A phenylalanine on a loop between a helix and a strand is the landmark of this site on an Acinetobacter NIPSNAP family protein, the target for a nanobody binder.

Target sequence: MIYQLRIYTLKSKEAAQTYLKIWEKHVESLSKFNIKTHAVYLDQATECQVIALVSYEDRSDPNEVTKQYMNSSEFHKDMKGFDFSNFINVEEKILIESSFKLSN

Starting nanobody: QVQLVESGGGLVRTGGSLRLSCAASGSDLSNLIFKWYRQAPGLQREWIATIAPDGRTDYASSVEGRFTGSRENEETVYLYLNNLEPEDTAVYYCEVLDFARGRQYWGQGTQVTVSS

Co-folded model of the target and the binder:
């Protein structure tokens, strides 16, 4: 699995909560593109950042798979009615998994 | 990576108009969110417009009705500045949010000067 942290900064708490609710749809629609969602959070300090941990199939190109998803009808259906001016920033980090094992 | 170049700034008289452009270059330029900001001397950078991937636009109240954003294609947007006033004098910046890469990019800025 190739793991990625995605961080979306929204202009308001209301925008962030709306986008967090959209992520309920993204969990399902992403899975159709072999992108697994492991967790979605709202930052506690500002409540203006939506933070998601996702993973991709081994040997996939995360950039190419994400672009295919974002050009899809599934993505556009999920985002229908959402004002893109709400986004202040977007960040991502591809992650190297540690060698130690975490408990279930 | 994405590189941005703004252009179209200059000196105009009060009531005049300008067209600013922001051109992105680099690999895969789909699904970019273009944003326009301005920074007057001694002030903080102010968001003024957003142009979504589908061409939908949104504006700050300070410029709504006078400024119009449009998307020519996936790599180029315009900002039409109408009925300019001296208070619109600033460096105008283009920003791009690249959702696929999870990154943002900034242009160098273009100077707009409005004389009375």
């Amino acid at each position: 699995m190739i793991y990625q942290l995605r961080i979306y900064t929204l202009k308001s708490k209301e925008a962030a909560q709306t986008y967090l609710k959209i992520w309920e749809k993204h969990v399902e629609s992403l899975s159709k593109f072999n992108i697994k969602t492991h967790a979605v959070y709202l930052d506690q300090a500002t409540e203006c950042q939506v933070i998601a941990l996702v993973s991709y199939e081994d040997r996939s190109d995360p950039n190419e798979v994400t672009k295919q998803y974002m050009n899809s009808s599934e993505f556009h259906k999920d985002m229908k009615g959402f004002d893109f001016s709400n986004f202040i920033n977007v960040e991502e980090k591809i992650l190297i998994e540690s060698s130690f094992k975490l408990s279930n | 990576q994405v590189q941005l170049v703004e252009s179209g700034g200059g000196l105009v008289r009060t009531g005049g108009s300008l067209r600013l452009s922001c051109a992105a270059s680099g690999s895969d330029l789909s699904n970019l969110i273009f944003k326009w900001y301005r920074q007057a001397p001694g002030l903080q950078r102010e968001w003024i417009a957003t142009i979504a991937p589908d061409g939908r636009t949104d504006y700050a109240s300070s410029v709504e009705g006078r400024f119009t954003g449009s998307r020519e294609n996936e790599e180029t947007v315009y900002l039409y500045l109408n009925n300019l006033e001296p208070e619109d004098t600033a460096v105008y910046y283009c920003e791009v949010l690249d959702f696929a890469r999870g990154r943002q990019y900034w242009g160098q800025g273009t100077q707009v000067t409005v004389s009375s």

Nothing here was measured: the structures were modelled, and each effect on binding was a computed judgment of the predicted interface. Numbering runs sequentially along each chain, not by an antibody scheme.

Initially, that phenylalanine, target Phe84, lay against binder Ile33, Ala52 and Pro53. The binder's CDR3 followed the target strand from Ile88 to Glu92, while CDR1 met the target helix at Lys67 and Asn71. Each variant was made from, and compared with, the best design so far, called the incumbent.

The first variant, R101E with Q104F in CDR3, was predicted to be strongly deleterious. Binder Arg101 had sat near the similarly charged target Lys67, and binder Gln104 had only grazed the strand. Reversing the charge looked helpful, but the variant could not be placed reliably, leaving no contacts to explain the loss.

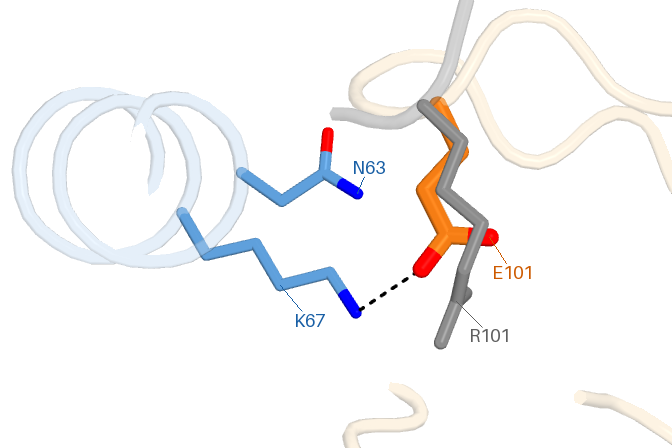
R101E beside target Asn63 and Lys67, with the old side chain gray, the new one orange and target residues blue. Here and below, any dashes link polar atoms that lie close in one sampled model; some don't hold up in repeat predictions, and the text doesn't count them.

G102A was predicted to be neutral, so the starting design stayed. Binder Gly102 had shared a backbone hydrogen bond with target Glu92. Alanine instead rested against target Val90, Glu91 and Glu92, perhaps an even trade.

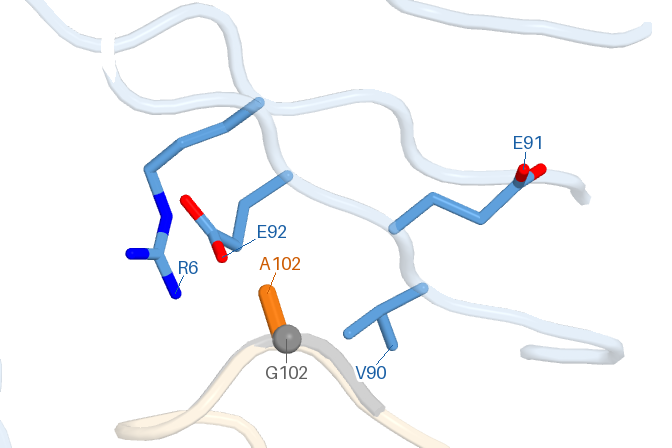
G102A with target Arg6, Val90, Glu91 and Glu92.

For F99P, the prediction was strongly deleterious. Binder Phe99 had nestled among target Tyr8, Met70, Phe87 and Val90 while its backbone hydrogen-bonded to target Arg6. No dependable binding mode remained. Proline lacks both the reach of phenylalanine and a backbone NH, and probably distorted the loop.

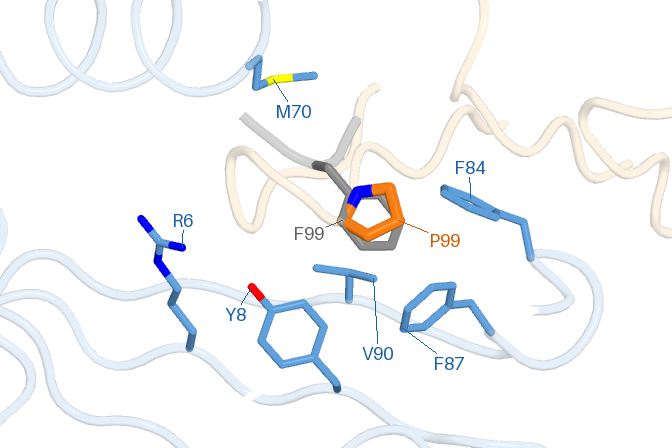
F99P among target Arg6, Tyr8, Met70, Phe87 and Val90.

N31F, in CDR1, was predicted to be beneficial and gave a new incumbent. Binder Asn31 had hydrogen-bonded to target Asn71, whereas the ring reached target Met70, Phe75, His76 and Phe84. Binder Phe99 also picked up target Phe84. Covering this largely nonpolar patch was presumably worth more than the polar contact.

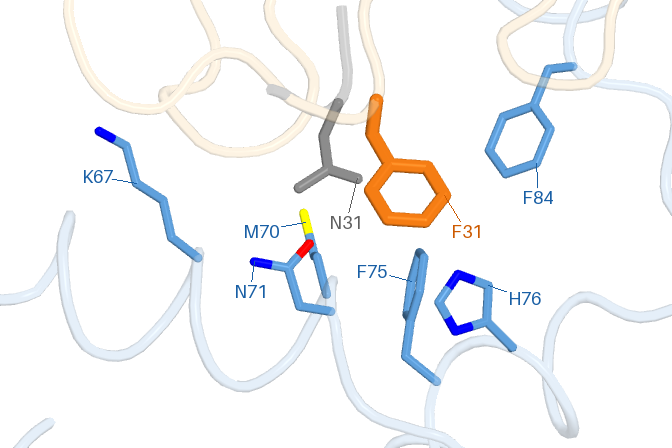
N31F with target Met70, Asn71, Phe75, His76 and Phe84.

Combining F31N, R101E and R103A was predicted to be deleterious. Binder Glu101 formed a salt bridge with target Lys67, and binder Ala103 made a backbone hydrogen bond with target Val90, which arginine had scarcely reached. Binder position 31, however, gave up its nonpolar patch for the old bond to target Asn71. That loss may have outweighed the gains, though the replacements were not separated here.

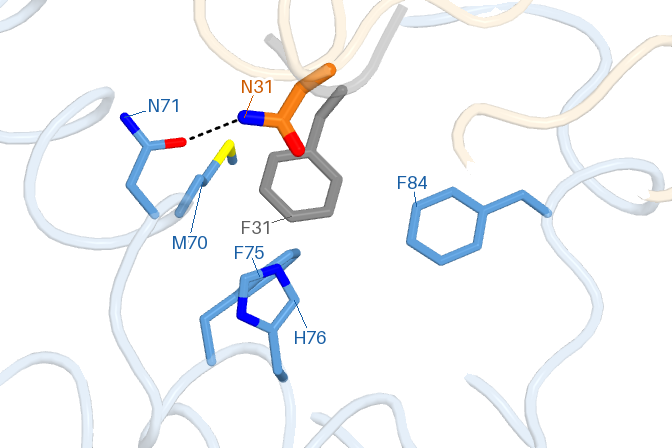
F31N with target Met70, Asn71, Phe75 and Phe84.

A52V and A100I together were predicted to be beneficial, and both joined Phe31 in the incumbent. In CDR2, valine kept alanine's contact with target Phe84 and added target Ser85. In CDR3, a backbone bond to target Arg6 gave way to isoleucine leaning on target Asn63 and Lys67. Binder Arg56 and Asp58 also gained hydrogen bonds to target Ser85. Either larger side chain may have filled spare room.

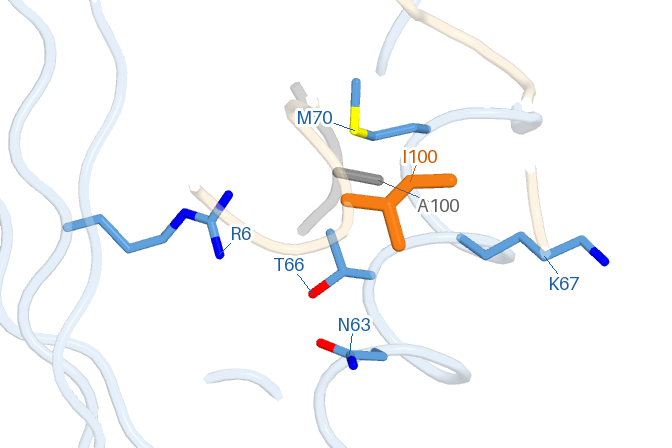
A100I near target Arg6, Asn63 and Lys67.

A variant carrying F31Y, P53I and I100H was predicted to be strongly deleterious. Binder Tyr31 retained target Met70 and hydrogen-bonded to its backbone, while binder Ile53 touched target Phe84 as proline had. Binder His100 bonded to the backbone of target Asn63 and Lys67, where isoleucine had simply rested. These plausible contacts did not explain the result, although burying polar groups can cost more than their hydrogen bonds repay.

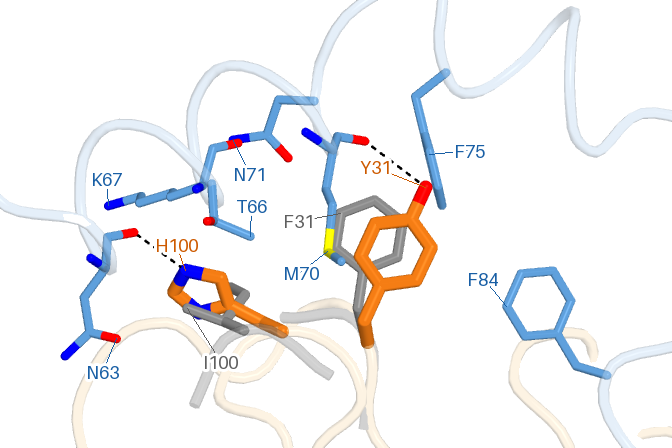
I100H and F31Y with target Asn63, Lys67, Met70, Phe75 and Phe84.

G102A, tried on the newer incumbent, was predicted to be neutral and was not kept. This time alanine preserved the backbone bond to target Glu92 and also lay against that residue. The methyl group seemed tolerated but unneeded.

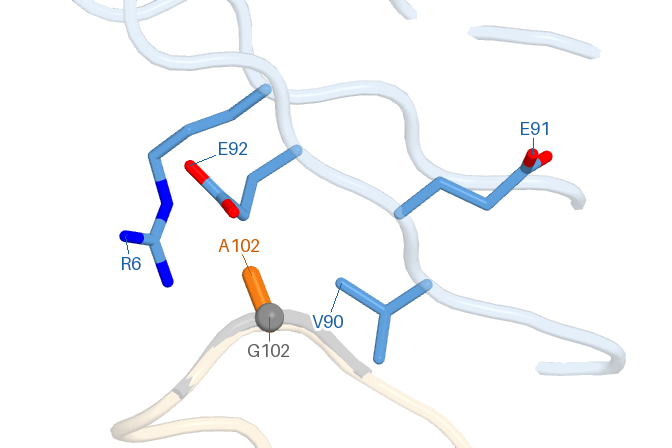
G102A beside target Val90, Glu91 and Glu92.

The CDR3 replacement L97F drew a strongly deleterious prediction. Binder Leu97 had fitted against target Phe87, Ile88 and Asn89. Phenylalanine lost target Phe87, as did binder Ile33, suggesting that the rigid ring disturbed a close fit.

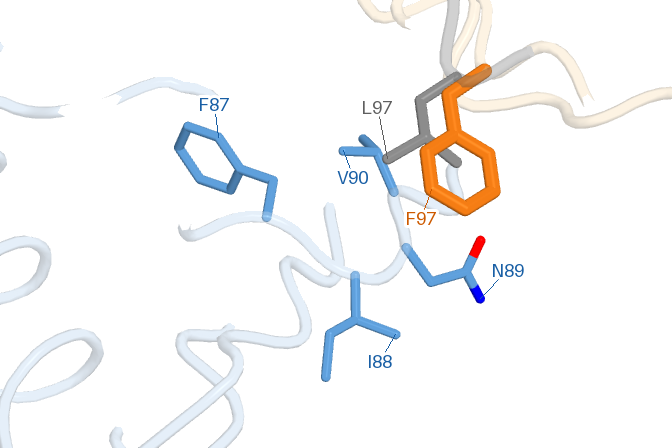
L97F with target Phe87, Ile88, Asn89 and Val90.

P53F, F99L and Q104R were jointly predicted to be beneficial, and all were carried forward. Binder Phe53 took over proline's contact with target Phe84. Binder Leu99 kept the backbone bond to target Arg6 and the contacts with target Met70 and Phe87, exchanging target Tyr8 for Phe84 and Val90. Binder Arg104 settled against target Asn89, which glutamine had only brushed. Meanwhile, binder Arg56 and Asp58 lost their bonds to target Ser85, the former meeting target Asp83 and the latter forming a salt bridge with target Lys11. No replacement could be credited alone.

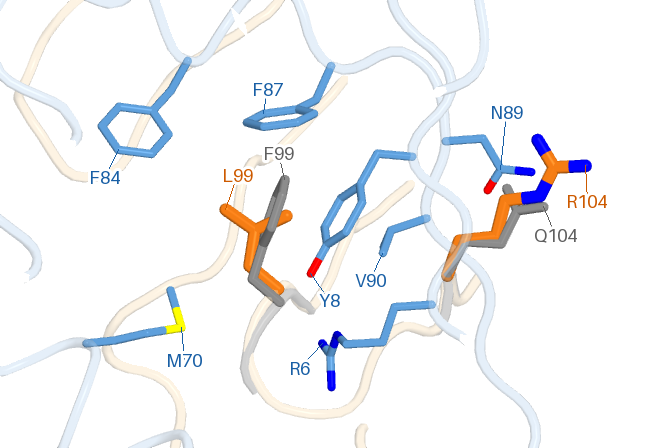
F99L and Q104R with target Tyr8, Met70, Phe84, Phe87, Asn89 and Val90.

On its own, F31N was predicted to be deleterious. In this incumbent, binder Phe31 touched target Met70 and Asn71, and asparagine kept only the methionine. Together with the earlier forward replacement, this supported a preference for a large nonpolar side chain against the helix.

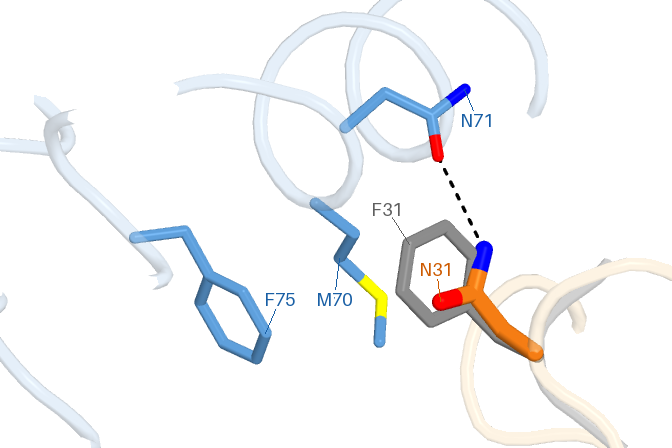
F31N beside target Met70, Asn71 and Phe75.

Pairing D58S with L97M was predicted to be deleterious. Serine gave up binder Asp58's salt bridge with target Lys11 and hardly reached target Ser85. Methionine kept leucine's partners and added target Val90. The lost charge pair, the more flexible side chain, or both could have been responsible.

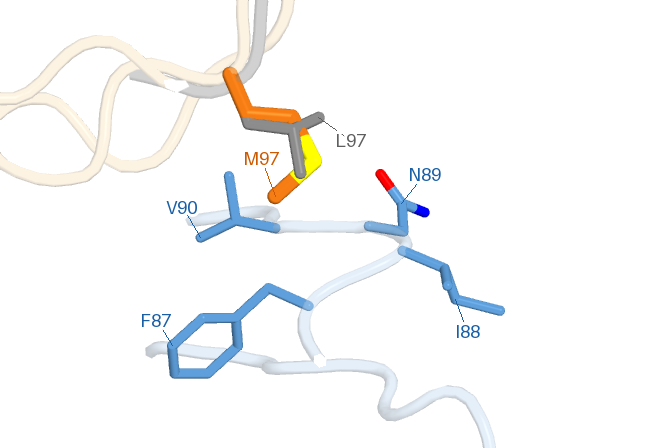
L97M with target Phe87, Ile88, Asn89 and Val90.

In CDR2, D54P was predicted to be deleterious. Binder Asp54 had only skimmed target Phe84, and proline made no consistent target contact. Neighbouring binder Phe53 lost its hold on target Phe84, so proline may have acted by reshaping the loop.

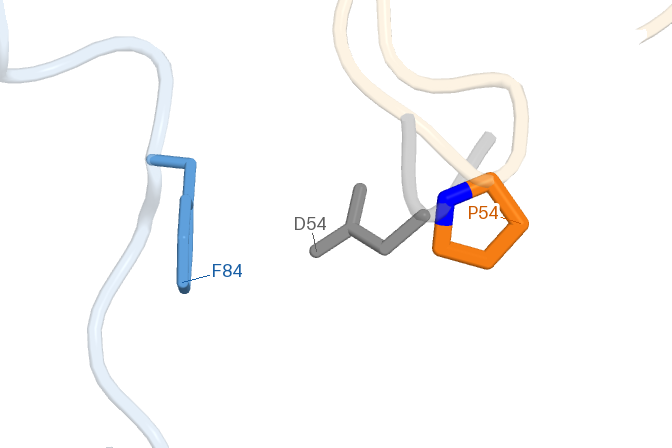
D54P near target Phe84.

The prediction for D98G was deleterious. Both aspartate and glycine made only marginal contact with target Val90, but farther away, binder Asp28 lost its salt bridge with target Lys67. Local contacts offered no explanation; glycine possibly loosened CDR3 and shifted the binder.

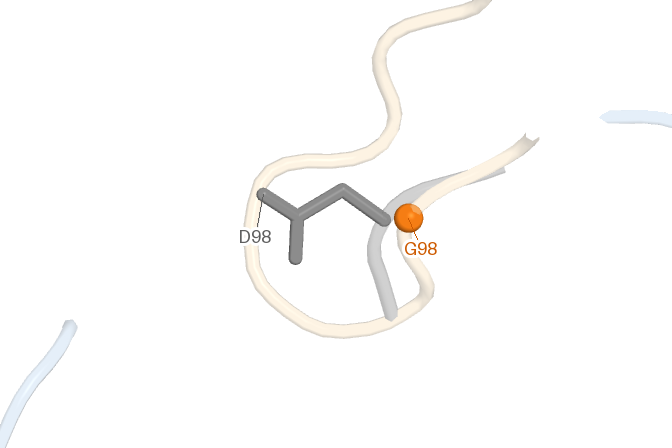
D98G, with no target residue close enough to be drawn.

Together, L99K, R101L and G102S were predicted to be strongly deleterious. No trustworthy complex emerged, so the new contacts were unknown. Binder Arg101 had been peripheral and binder Gly102 had bonded to the backbone of target Glu92. Putting a charge where binder Leu99 met target Met70, Phe84, Phe87 and Val90 was a likely cause, but it was not isolated.

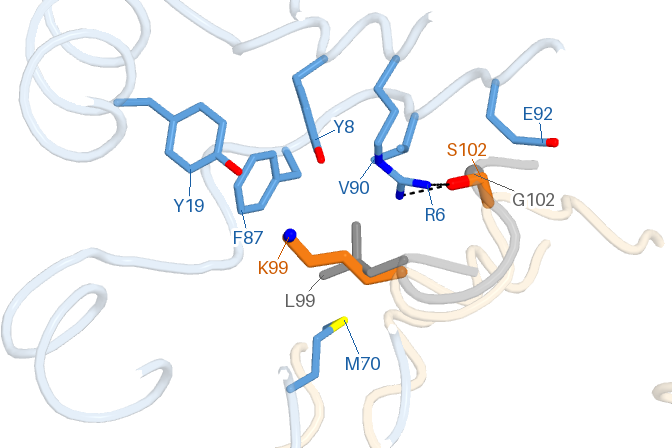
L99K and G102S with target Arg6, Met70, Phe87, Val90 and Glu92.

F53A, D58R and L99V made a variant predicted to be strongly deleterious. Binder Ala53 no longer reached target Phe84. Binder Val99 kept the backbone bond to target Arg6 but, of leucine's nonpolar partners, only target Met70. Binder position 58 switched its salt bridge from target Lys11 to Asp83, while binder Arg56 lost its own bridge to that aspartate. Reduced hydrophobic coverage probably contributed.

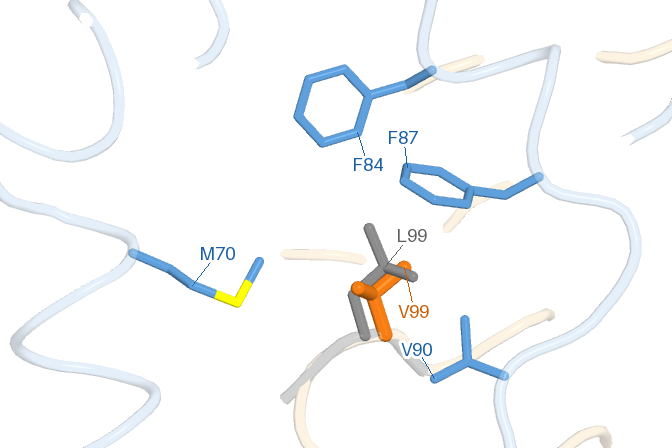
L99V with target Met70, Phe84, Phe87 and Val90.

L97Y was predicted to be strongly deleterious. Tyrosine kept leucine's contacts, hydrogen-bonded to the backbone of target Ile88 and reached target Val90, which binder Leu99 lost. As with phenylalanine here, a binder neighbour was parted from a target residue, suggesting that an aromatic ring crowded this position.

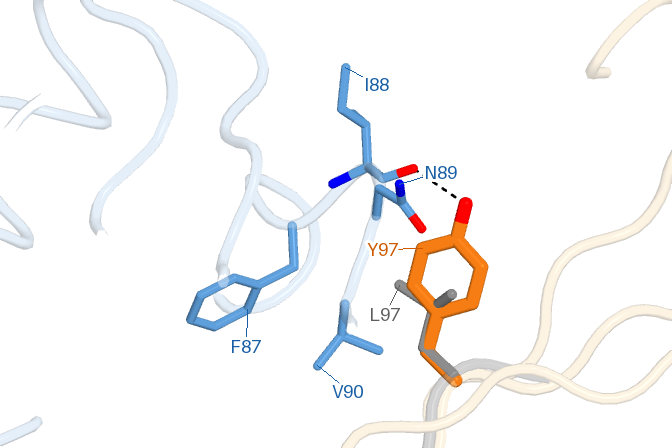
L97Y with target Phe87, Ile88, Asn89 and Val90.

The best design overall carried N31F, A52V, P53F, F99L, A100I and Q104R. Relative to the start, this set was predicted to be strongly beneficial, and its interface was modelled with confidence.

Final nanobody: QVQLVESGGGLVRTGGSLRLSCAASGSDLSFLIFKWYRQAPGLQREWIATIVFDGRTDYASSVEGRFTGSRENEETVYLYLNNLEPEDTAVYYCEVLDLIRGRRYWGQGTQVTVSS

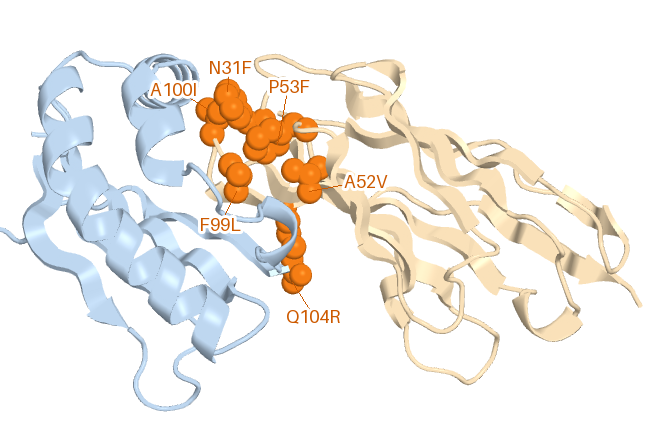
The final complex, with the target pale blue, the binder pale orange and side chains that differ from the start as orange spheres.

The predictions favored a binder that covered target Met70, Phe84 and Phe87 with well-fitted nonpolar side chains. The clearest preferences were phenylalanine at binder position 31 and leucine at 97, with leucine or phenylalanine serving at 99. Binder Val52, Phe53, Ile100 and Arg104 were favored only as members of groups. Around this core, the best design kept CDR3 backbone hydrogen bonds to target Arg6 and Glu92, where binder position 102 accepted glycine or alanine, and salt bridges to target Lys11, Lys67, Asp83 and Glu92.

In the binder, the predictions disfavored aromatic rings at 97, asparagine at 31, proline at 54 or 99, and glycine at 98. Lysine or valine at 99 and glutamate at 101 were also suspect, though tried only in combinations. Extra hydrogen bonds or charge pairs did not ensure better predicted binding, and a snug hydrophobic fit appeared to matter more.